# Designing a nanobody against the toxin RelE

The target is the bacterial addiction module toxin RelE.

Target sequence: MPTSYKFLITKRAKQDLDKLPVTIRKRIRDKLQFFIANDEPLHFAEKLKERKEGDYRFRIGAYRIVVIVEEKIIYIVRVQHRREVYRK

Starting nanobody, numbered sequentially along the chain: QVQLVESGGGLVQAGGSLRLSCAASGSISDSNRMGWYRQAPGKQRELVAAIVLPEFINYADSVKGRFTLSRDNAKNTVYLQMNSLKPEDTAVYYCNVRSRGDYWGQGTQVTVSS

Structure prediction before any mutation:
Amino acid sequence: MPTSYKFLITKRAKQDLDKLPVTIRKRIRDKLQFFIANDEPLHFAEKLKERKEGDYRFRIGAYRIVVIVEEKIIYIVRVQHRREVYRK
Amino acid sequence: QVQLVESGGGLVQAGGSLRLSCAASGSISDSNRMGWYRQAPGKQRELVAAIVLPEFINYADSVKGRFTLSRDNAKNTVYLQMNSLKPEDTAVYYCNVRSRGDYWGQGTQVTVSS
Repeated sequence: MPTSYKFLITKRAKQDLDKLPVTIRKRIRDKLQFFIANDEPLHFAEKLKERKEGDYRFRIGAYRIVVIVEEKIIYIVRVQHRREVYRK
Repeated sequence: QVQLVESGGGLVQAGGSLRLSCAASGSISDSNRMGWYRQAPGKQRELVAAIVLPEFINYADSVKGRFTLSRDNAKNTVYLQMNSLKPEDTAVYYCNVRSRGDYWGQGTQVTVSS
């Protein structure tokens, strides 16, 4: 039987989040929870062409949440402001 | 292109041990995942163990405590130490590397006799 997706967070991604104001952290967490409540949470994410940093990227306001996906586990590996991401 | 060279498979008695190796060549210095899957006849391919960088190792429940995944970063090689082998571990074991693309080895047969 399939189980729902869940998030796990890397040490680096937690450090990324801890630098943010509490209200922004809460907003990111609420959005991520909304995504995984859906049957296909990766529908909300962009698949990355260069997979060296991750498999998918969620957009939450000005922030990008880079993830690696294995089975039904979504590993959050970075949380970056869009201005910190590579050139447009 | 990445080439994967698998070794270490074979026939072993139940309770025995095997060590699988997967040496990756080419440009994999930026890999975010290396690991092993297996497929028994008539079954779907399933995860056995994977290193999910930077700090996670994910094991299938059926192998926890018996199998240990490790990596030699200098050789870009992943090892699967398989202890306390059971007949139900019989399968073709595939190495998988995820970097710029998704690369698979040709598989190595592990057969565990009772």

All structures and binding outcomes here are computational predictions, and none has been measured.

## Asn58Arg/Gly101Arg

In the starting nanobody, our first template, CDR2's Asn58 hydrogen-bonds to the target's Tyr75, while CDR3's Gly101 makes no lasting contact. With arginine at both, the variant is expected to be a weaker binder. It cannot be placed reliably on RelE, so the cause is unclear, though losing the bond to Tyr75 may contribute.

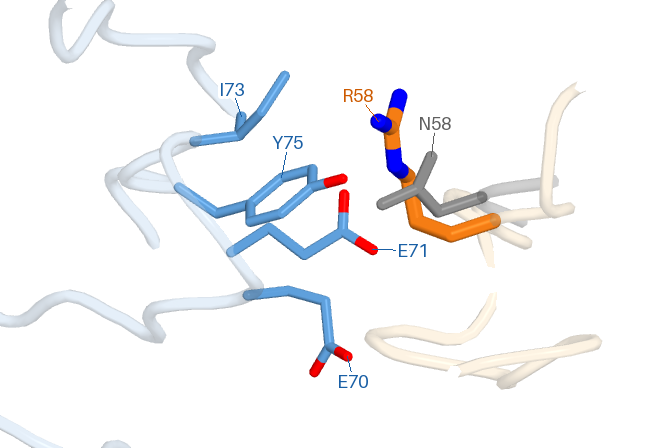
Asn58Arg near the target's Glu70, Glu71, Ile73 and Tyr75, with the old side chain gray, the new one orange and target residues blue. Here and below, any dashes link polar atoms that lie close in one sampled model; the text counts only contacts that most of the models share.

## Leu53Ala/Arg100Gly

Leu53 in CDR2 only grazes the target's Ile68 and Val77. Arg100 in CDR3 forms a salt bridge with the target's Glu50 but also lies near its positively charged Lys52. Shrinking both brings a large predicted gain, and this variant becomes the template.

Ala53 rests against the target's Thr10, and Gly100 skims its Leu48 to Glu50. CDR1 changes its hold: Asp30 gains a salt bridge to the target's Arg12, and Ser31 meets its Glu53 and bonds backbone to backbone with its Gly54. The binder's Asn32 and Tyr37 give up earlier contacts. Less bulk and less charge repulsion may let the loops settle closer, but the credit cannot be divided between the substitutions.

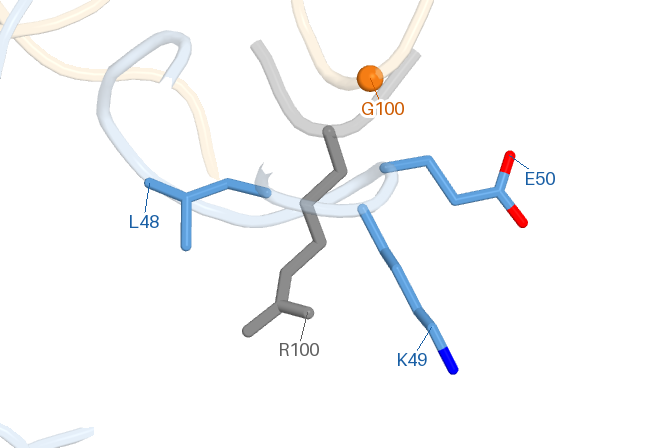
Arg100Gly beside the target's Leu48, Lys49 and Glu50, with the old binder laid onto the new pose.

## Phe56Glu/Gly100Ser

Phe56 in CDR2 lies across the target's Leu8, Ile9, Thr10 and Tyr75, while Gly100 brushes its Leu48 to Glu50. Predicted affinity is much lower after these substitutions, and no dependable binding mode emerges. A charged carboxylate is probably a poor substitute for an aromatic ring on this largely nonpolar patch.

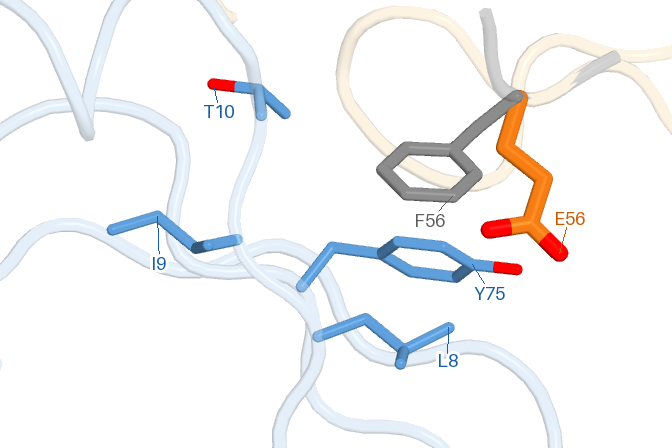
Phe56Glu overlaid on the template's pose, with the target's Leu8, Ile9, Thr10 and Tyr75.

## Ser27Gly/Glu55Ile

The binder's Ser27 touches the target's Arg51. Glu55, in CDR2, leans on the target's Thr10 and hydrogen-bonds to the backbone of its Lys11. The pair of substitutions gives a large predicted loss and leaves the pose uncertain. Isoleucine's side chain cannot make that hydrogen bond, and glycine may also loosen CDR1.

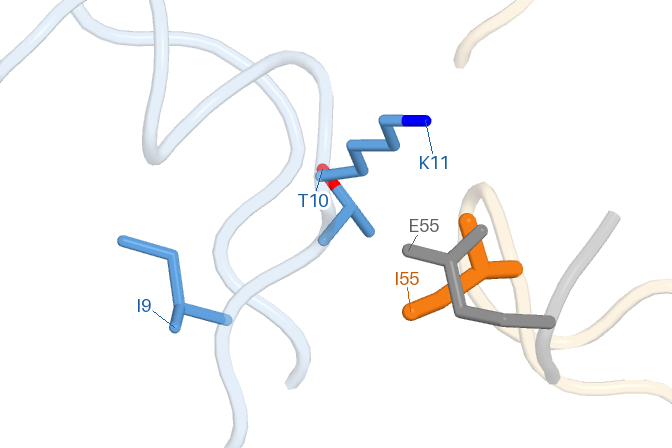
Glu55Ile overlaid on the template's pose, with the target's Ile9, Thr10 and Lys11.

## Phe56Trp/Arg98Asn

Phe56 covers the target's patch around Leu8 and Tyr75. Arg98, in CDR3, forms salt bridges with the target's Asp55 and Glu70 and a hydrogen bond to its Val69 backbone. This variant is far inferior by the score, with no trustworthy placement. Short, neutral asparagine is unlikely to span the acidic residues, and tryptophan may be too large for the patch.

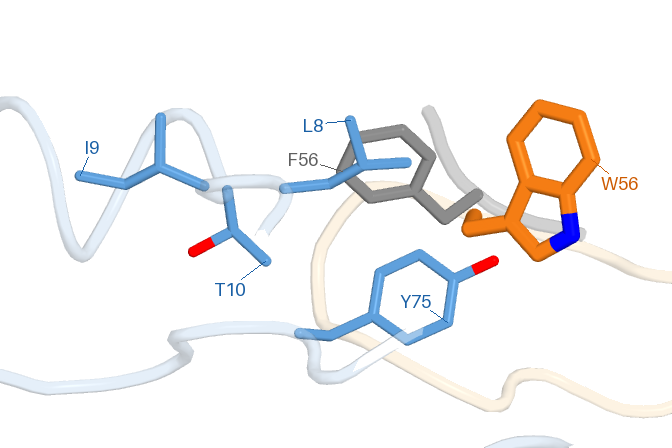
Phe56Trp overlaid on the template's pose, with the target's Leu8, Ile9, Thr10 and Tyr75.

## Ser27Lys/Arg33Ser

Both sites are in CDR1, where Ser27 contacts the target's Arg51, and Arg33 lies along its Ile68 and Glu70, forming a salt bridge with the latter. The result is a predicted loss. Lys27 finds no stable partner. Ser33 still touches Ile68 and hydrogen-bonds to Glu70, but a neutral bond is probably worth less here than the charge pair.

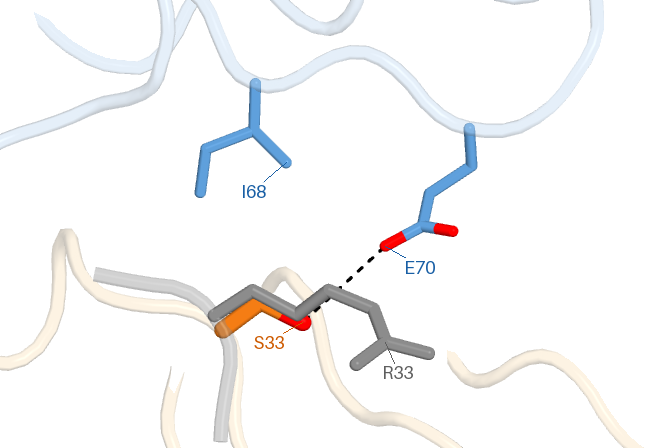
Arg33Ser beside the target's Ile68 and Glu70.

## Ser31Tyr/Glu55Ala

The binder's Ser31 sits against the target's Glu53 and shares a backbone hydrogen bond with its Gly54, while Glu55 holds the target's Thr10 and Lys11. The variant is expected to be a much weaker binder, and its position on RelE is unresolved. Tyrosine may crowd a close backbone approach, and alanine removes the carboxylate that can bond to Lys11's backbone.

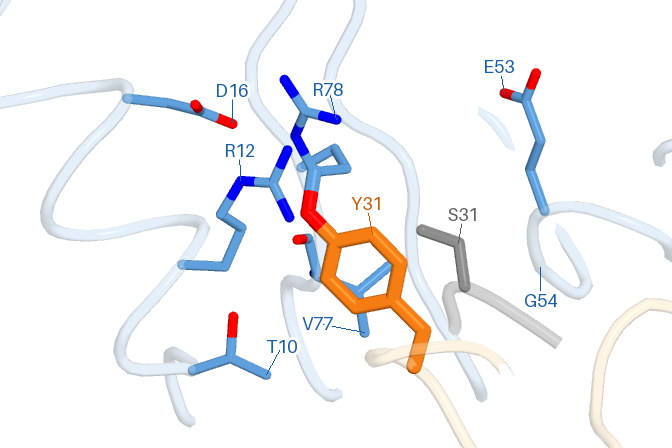
Ser31Tyr among the target's Arg12, Glu53, Gly54, Val77 and Arg78.

## Arg33Tyr/Ser99Leu

Arg33 pairs with the target's Glu70, and Ser99 in CDR3 hydrogen-bonds to the backbone of its Arg51. Here predicted affinity is lower.

Tyr33 keeps contact with Ile68 and Glu70 of the target, trading the salt bridge for a hydrogen bond, while Leu99 has no consistent contact. The nanobody also moves, and its Asp30 and Ser31 lose their hold on the target's Arg12, Glu53 and Gly54. The missing charge at position 33 is a plausible cause.

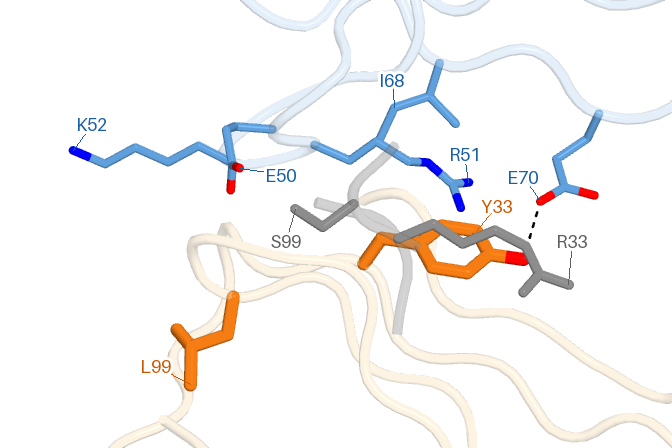
Arg33Tyr/Ser99Leu with the target's Glu50, Arg51, Lys52, Ile68 and Glu70.

## Ser31Glu/Arg33Leu

In the template, Ser31 meets the target's Glu53 and Gly54, and Arg33 its Ile68 and Glu70. Changing both produces a large predicted loss.

Glu31 keeps the backbone bond and adds salt bridges to the target's Arg12 and Arg78, but it sits near the like-charged Glu53. Leu33 hardly reaches its former partners. The new salt bridges apparently cannot offset that repulsion and the lost pairing with Glu70.

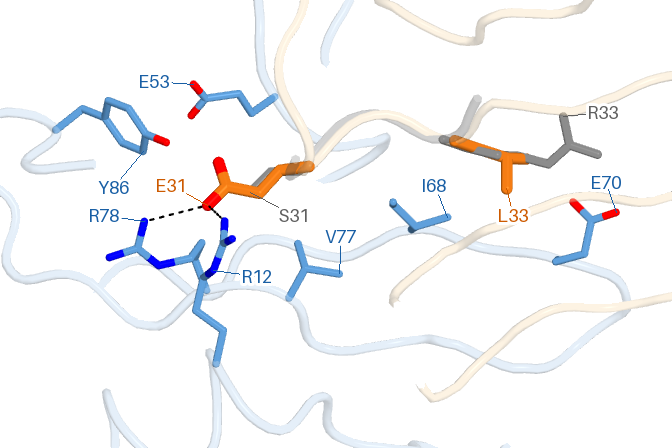
Ser31Glu/Arg33Leu with the target's Arg12, Glu53, Ile68, Glu70 and Arg78.

## Ala53Tyr/Phe56Leu

Ala53 touches the target's Thr10, at the edge of the patch covered by the binder's Phe56. By the score, this variant is far inferior, and it yields no convincing complex. Tyrosine may restore unwanted bulk at position 53, while leucine, though hydrophobic, lacks phenylalanine's broad, flat face.

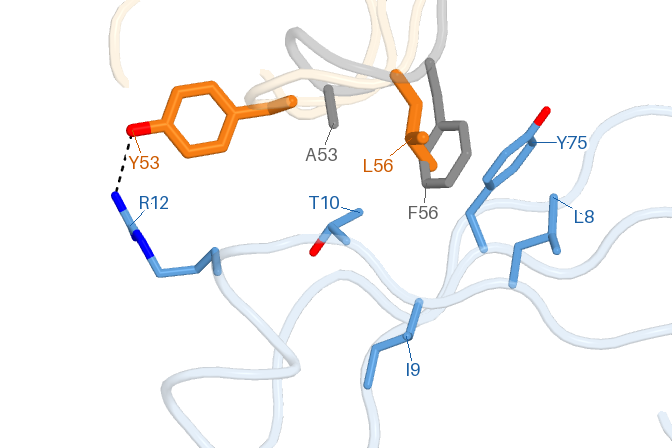
Ala53Tyr/Phe56Leu with the target's Leu8, Ile9, Thr10, Arg12 and Tyr75.

## Ser31Gln/Glu55Gln

Ser31 adjoins the target's Glu53 and Gly54, and Glu55 bonds to its Lys11 backbone. With glutamine at both, the nanobody is expected to be a weaker binder.

Gln31 retains the backbone bond and extends to the target's Val77 and Arg78, but Gln55 only brushes Thr10 and Lys11. Elsewhere, the binder's Val52 and Ala53 gain contacts, while its Asp30 salt bridge goes and its Arg33 and Val52 leave the target's Ile68. Since glutamine is about glutamate's size, the carboxylate itself may matter at position 55.

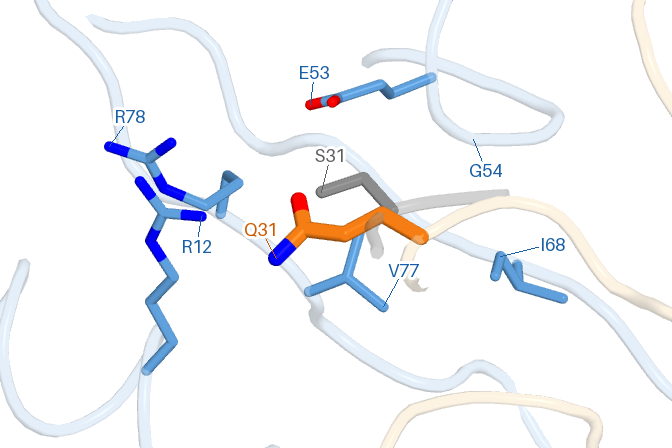
Ser31Gln with the target's Arg12, Glu53, Gly54, Val77 and Arg78.

## Ser31Tyr/Arg98Phe

Ser31 bonds to the target's Gly54 backbone, and Arg98 bridges its Asp55 and Glu70. Predicted affinity is far lower with aromatic rings at these sites, and the pose cannot be pinned down. Phenylalanine offers the acidic residues neither charge nor hydrogen bonds, and Tyr31 may again be too bulky.

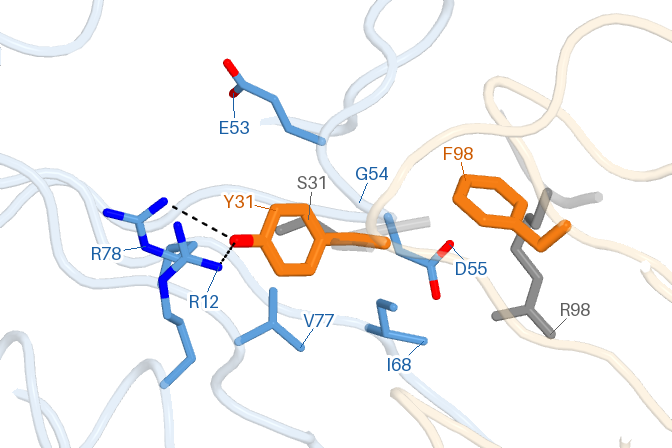
Ser31Tyr/Arg98Phe with the target's Arg12, Glu53, Gly54, Asp55 and Ile68.

## Ser29Arg/Arg33Asn

CDR1's Ser29 hydrogen-bonds to the target's Glu53, and Arg33 pairs with its Glu70. Substituting both leads to a large predicted loss.

Arg29 merely skirts the target's Lys52 and Glu53, forming no salt bridge. Asn33 touches Ile68 and hydrogen-bonds to Glu70, but the binder's Asp30 and Ser31 lose key contacts. An arginine elsewhere in the loop does not seem to replace the one at 33.

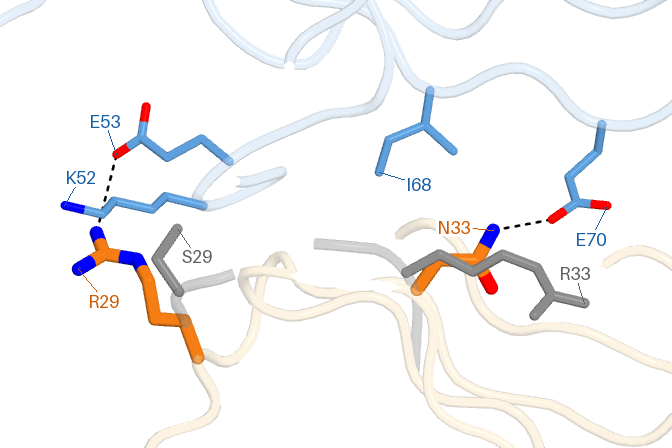
Ser29Arg/Arg33Asn with the target's Lys52, Glu53, Ile68 and Glu70.

## Arg33Gln/Glu55Phe

Arg33 supplies a salt bridge to the target's Glu70, and Glu55 a hydrogen bond to its Lys11 backbone. The variant is expected to be a much weaker binder. No reliable pose is found, possibly because neither replacement can reproduce the original charged interaction.

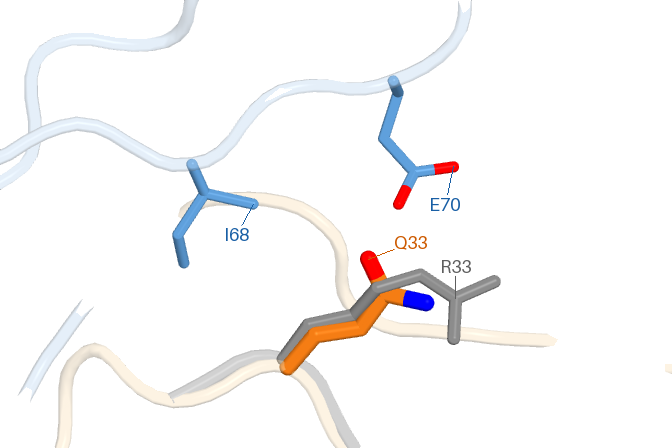
Arg33Gln overlaid on the template's pose, with the target's Ile68 and Glu70.

## Asn32His/Ser99Leu

Asn32 in CDR1 hydrogen-bonds to the target's Lys52 backbone, and Ser99 to its Arg51 backbone. This variant is superior by the score and becomes the template.

His32 keeps the bond to Lys52 and adds contact with the target's Glu53. Leu99 bonds to Arg51 through its own backbone and also nestles against that residue. Both seem to add contact surface while preserving hydrogen bonding. Leu99 made no such contacts alongside Tyr33, so its value probably depends on the pose, and neither substitution can claim the predicted gain alone.

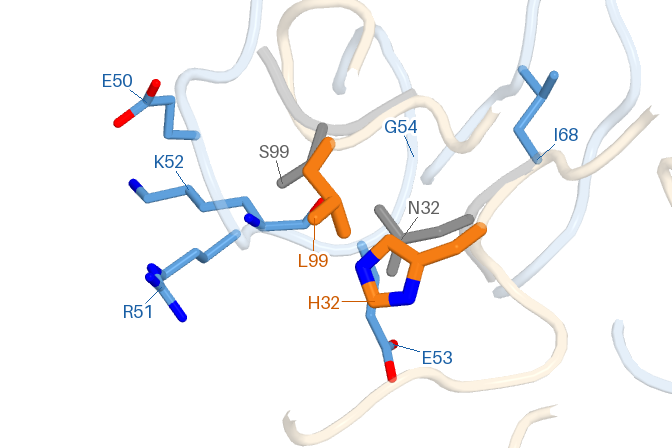
Asn32His/Ser99Leu along the target's Glu50 to Gly54, with its Ile68 also drawn.

## Ser31Ala/Asn58Arg

In the new template, Ser31 still meets the target's Glu53 and Gly54, and Asn58 bonds to its Tyr75. These substitutions bring a large predicted loss.

Ala31 comes away from RelE, and Arg58 lies against the target's Ile73 and Tyr75 without the hydrogen bond. The nanobody repositions, losing the Ser29 bond and the Asp30 salt bridge. Its His32 reaches the target's Ile68 and its Asp102 pairs with the target's Arg51, but its Arg98 now lies near that same positive charge. The disrupted CDR1 contacts likely outweigh the additions.

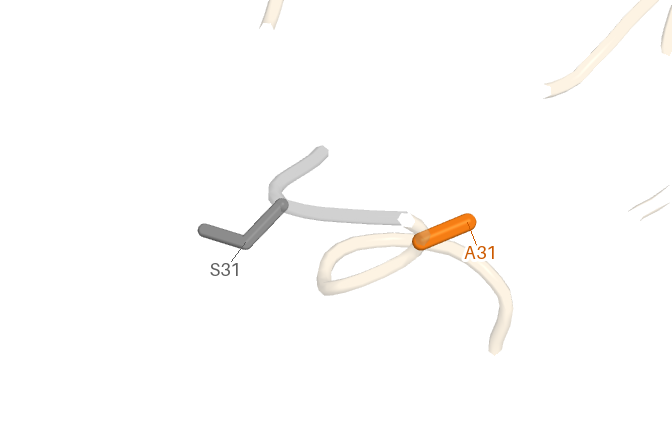
Ser31Ala with the old binder laid onto the new pose and no target residue close enough to draw.

## Asp30Asn/Asn58Arg

Asp30 forms a salt bridge with the target's Arg12, and Asn58 a hydrogen bond with its Tyr75. Once both are replaced, predicted affinity is much lower.

Neutral Asn30 scarcely contacts Arg12. Arg58 makes salt bridges with the target's Glu70 and Glu71, and the binder's Ser31 gains a hydrogen bond to the target's Glu53. These additions apparently do not repay the original interactions, a reminder that more salt bridges need not mean a better design.

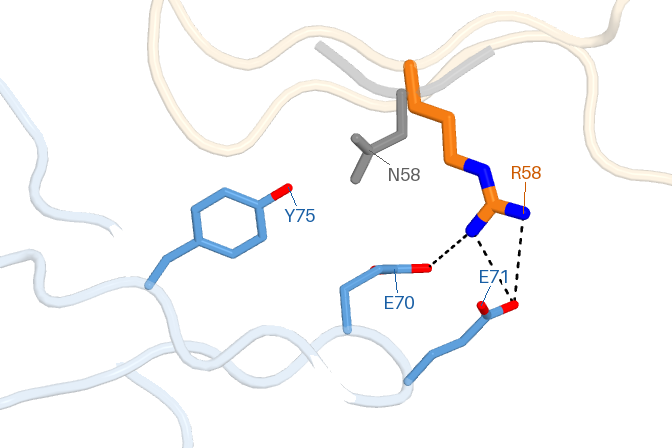
Asn58Arg with the target's Glu70, Glu71 and Tyr75.

## The final design

The best design carries Leu53Ala/Arg100Gly and Asn32His/Ser99Leu. It is expected to be a much stronger binder than the starting nanobody, with moderate confidence in the predicted interface.

Final sequence: QVQLVESGGGLVQAGGSLRLSCAASGSISDSHRMGWYRQAPGKQRELVAAIVAPEFINYADSVKGRFTLSRDNAKNTVYLQMNSLKPEDTAVYYCNVRLGGDYWGQGTQVTVSS

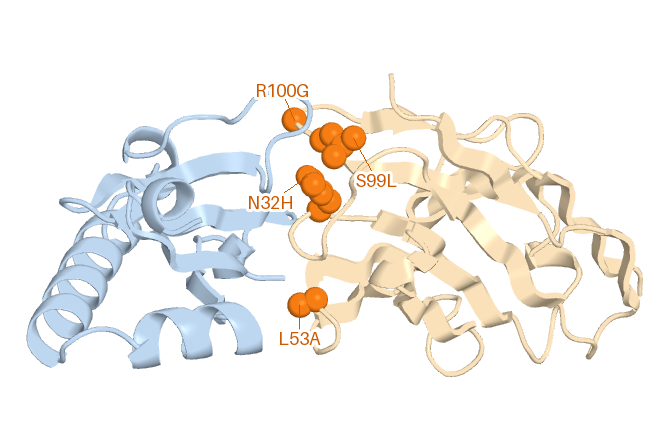
The final complex, with RelE pale blue, the nanobody pale orange and side chains that differ from the start as orange spheres.

## What RelE wants from a binder

Because substitutions came in pairs, preferences at single positions remain inferences. The predictions favor arginine at binder positions 33 and 98, facing the target's Glu70 and, for Arg98, its Asp55. They also favor acidic Asp30 against the target's Arg12 and Glu55 at its Lys11 backbone.

In CDR2, they favor Phe56 on the target's Leu8, Ile9, Thr10 and Tyr75, supported by Val52, a small Ala53 and a hydrogen-bonding Asn58. Along the target's Glu50 to Gly54 loop, the preferred arrangement uses small polar Ser29 and Ser31, His32 and Leu99 for hydrogen bonds plus close contact, Tyr103 bonded to the target's Glu50, and glycine at 100.

The predictions argue against neutralizing the binder's charged anchors, replacing Ser31 or Phe56, restoring bulk at 53, or putting arginine at 58. They favor substitutions that add contact while keeping the main anchors and backbone hydrogen bonds in place.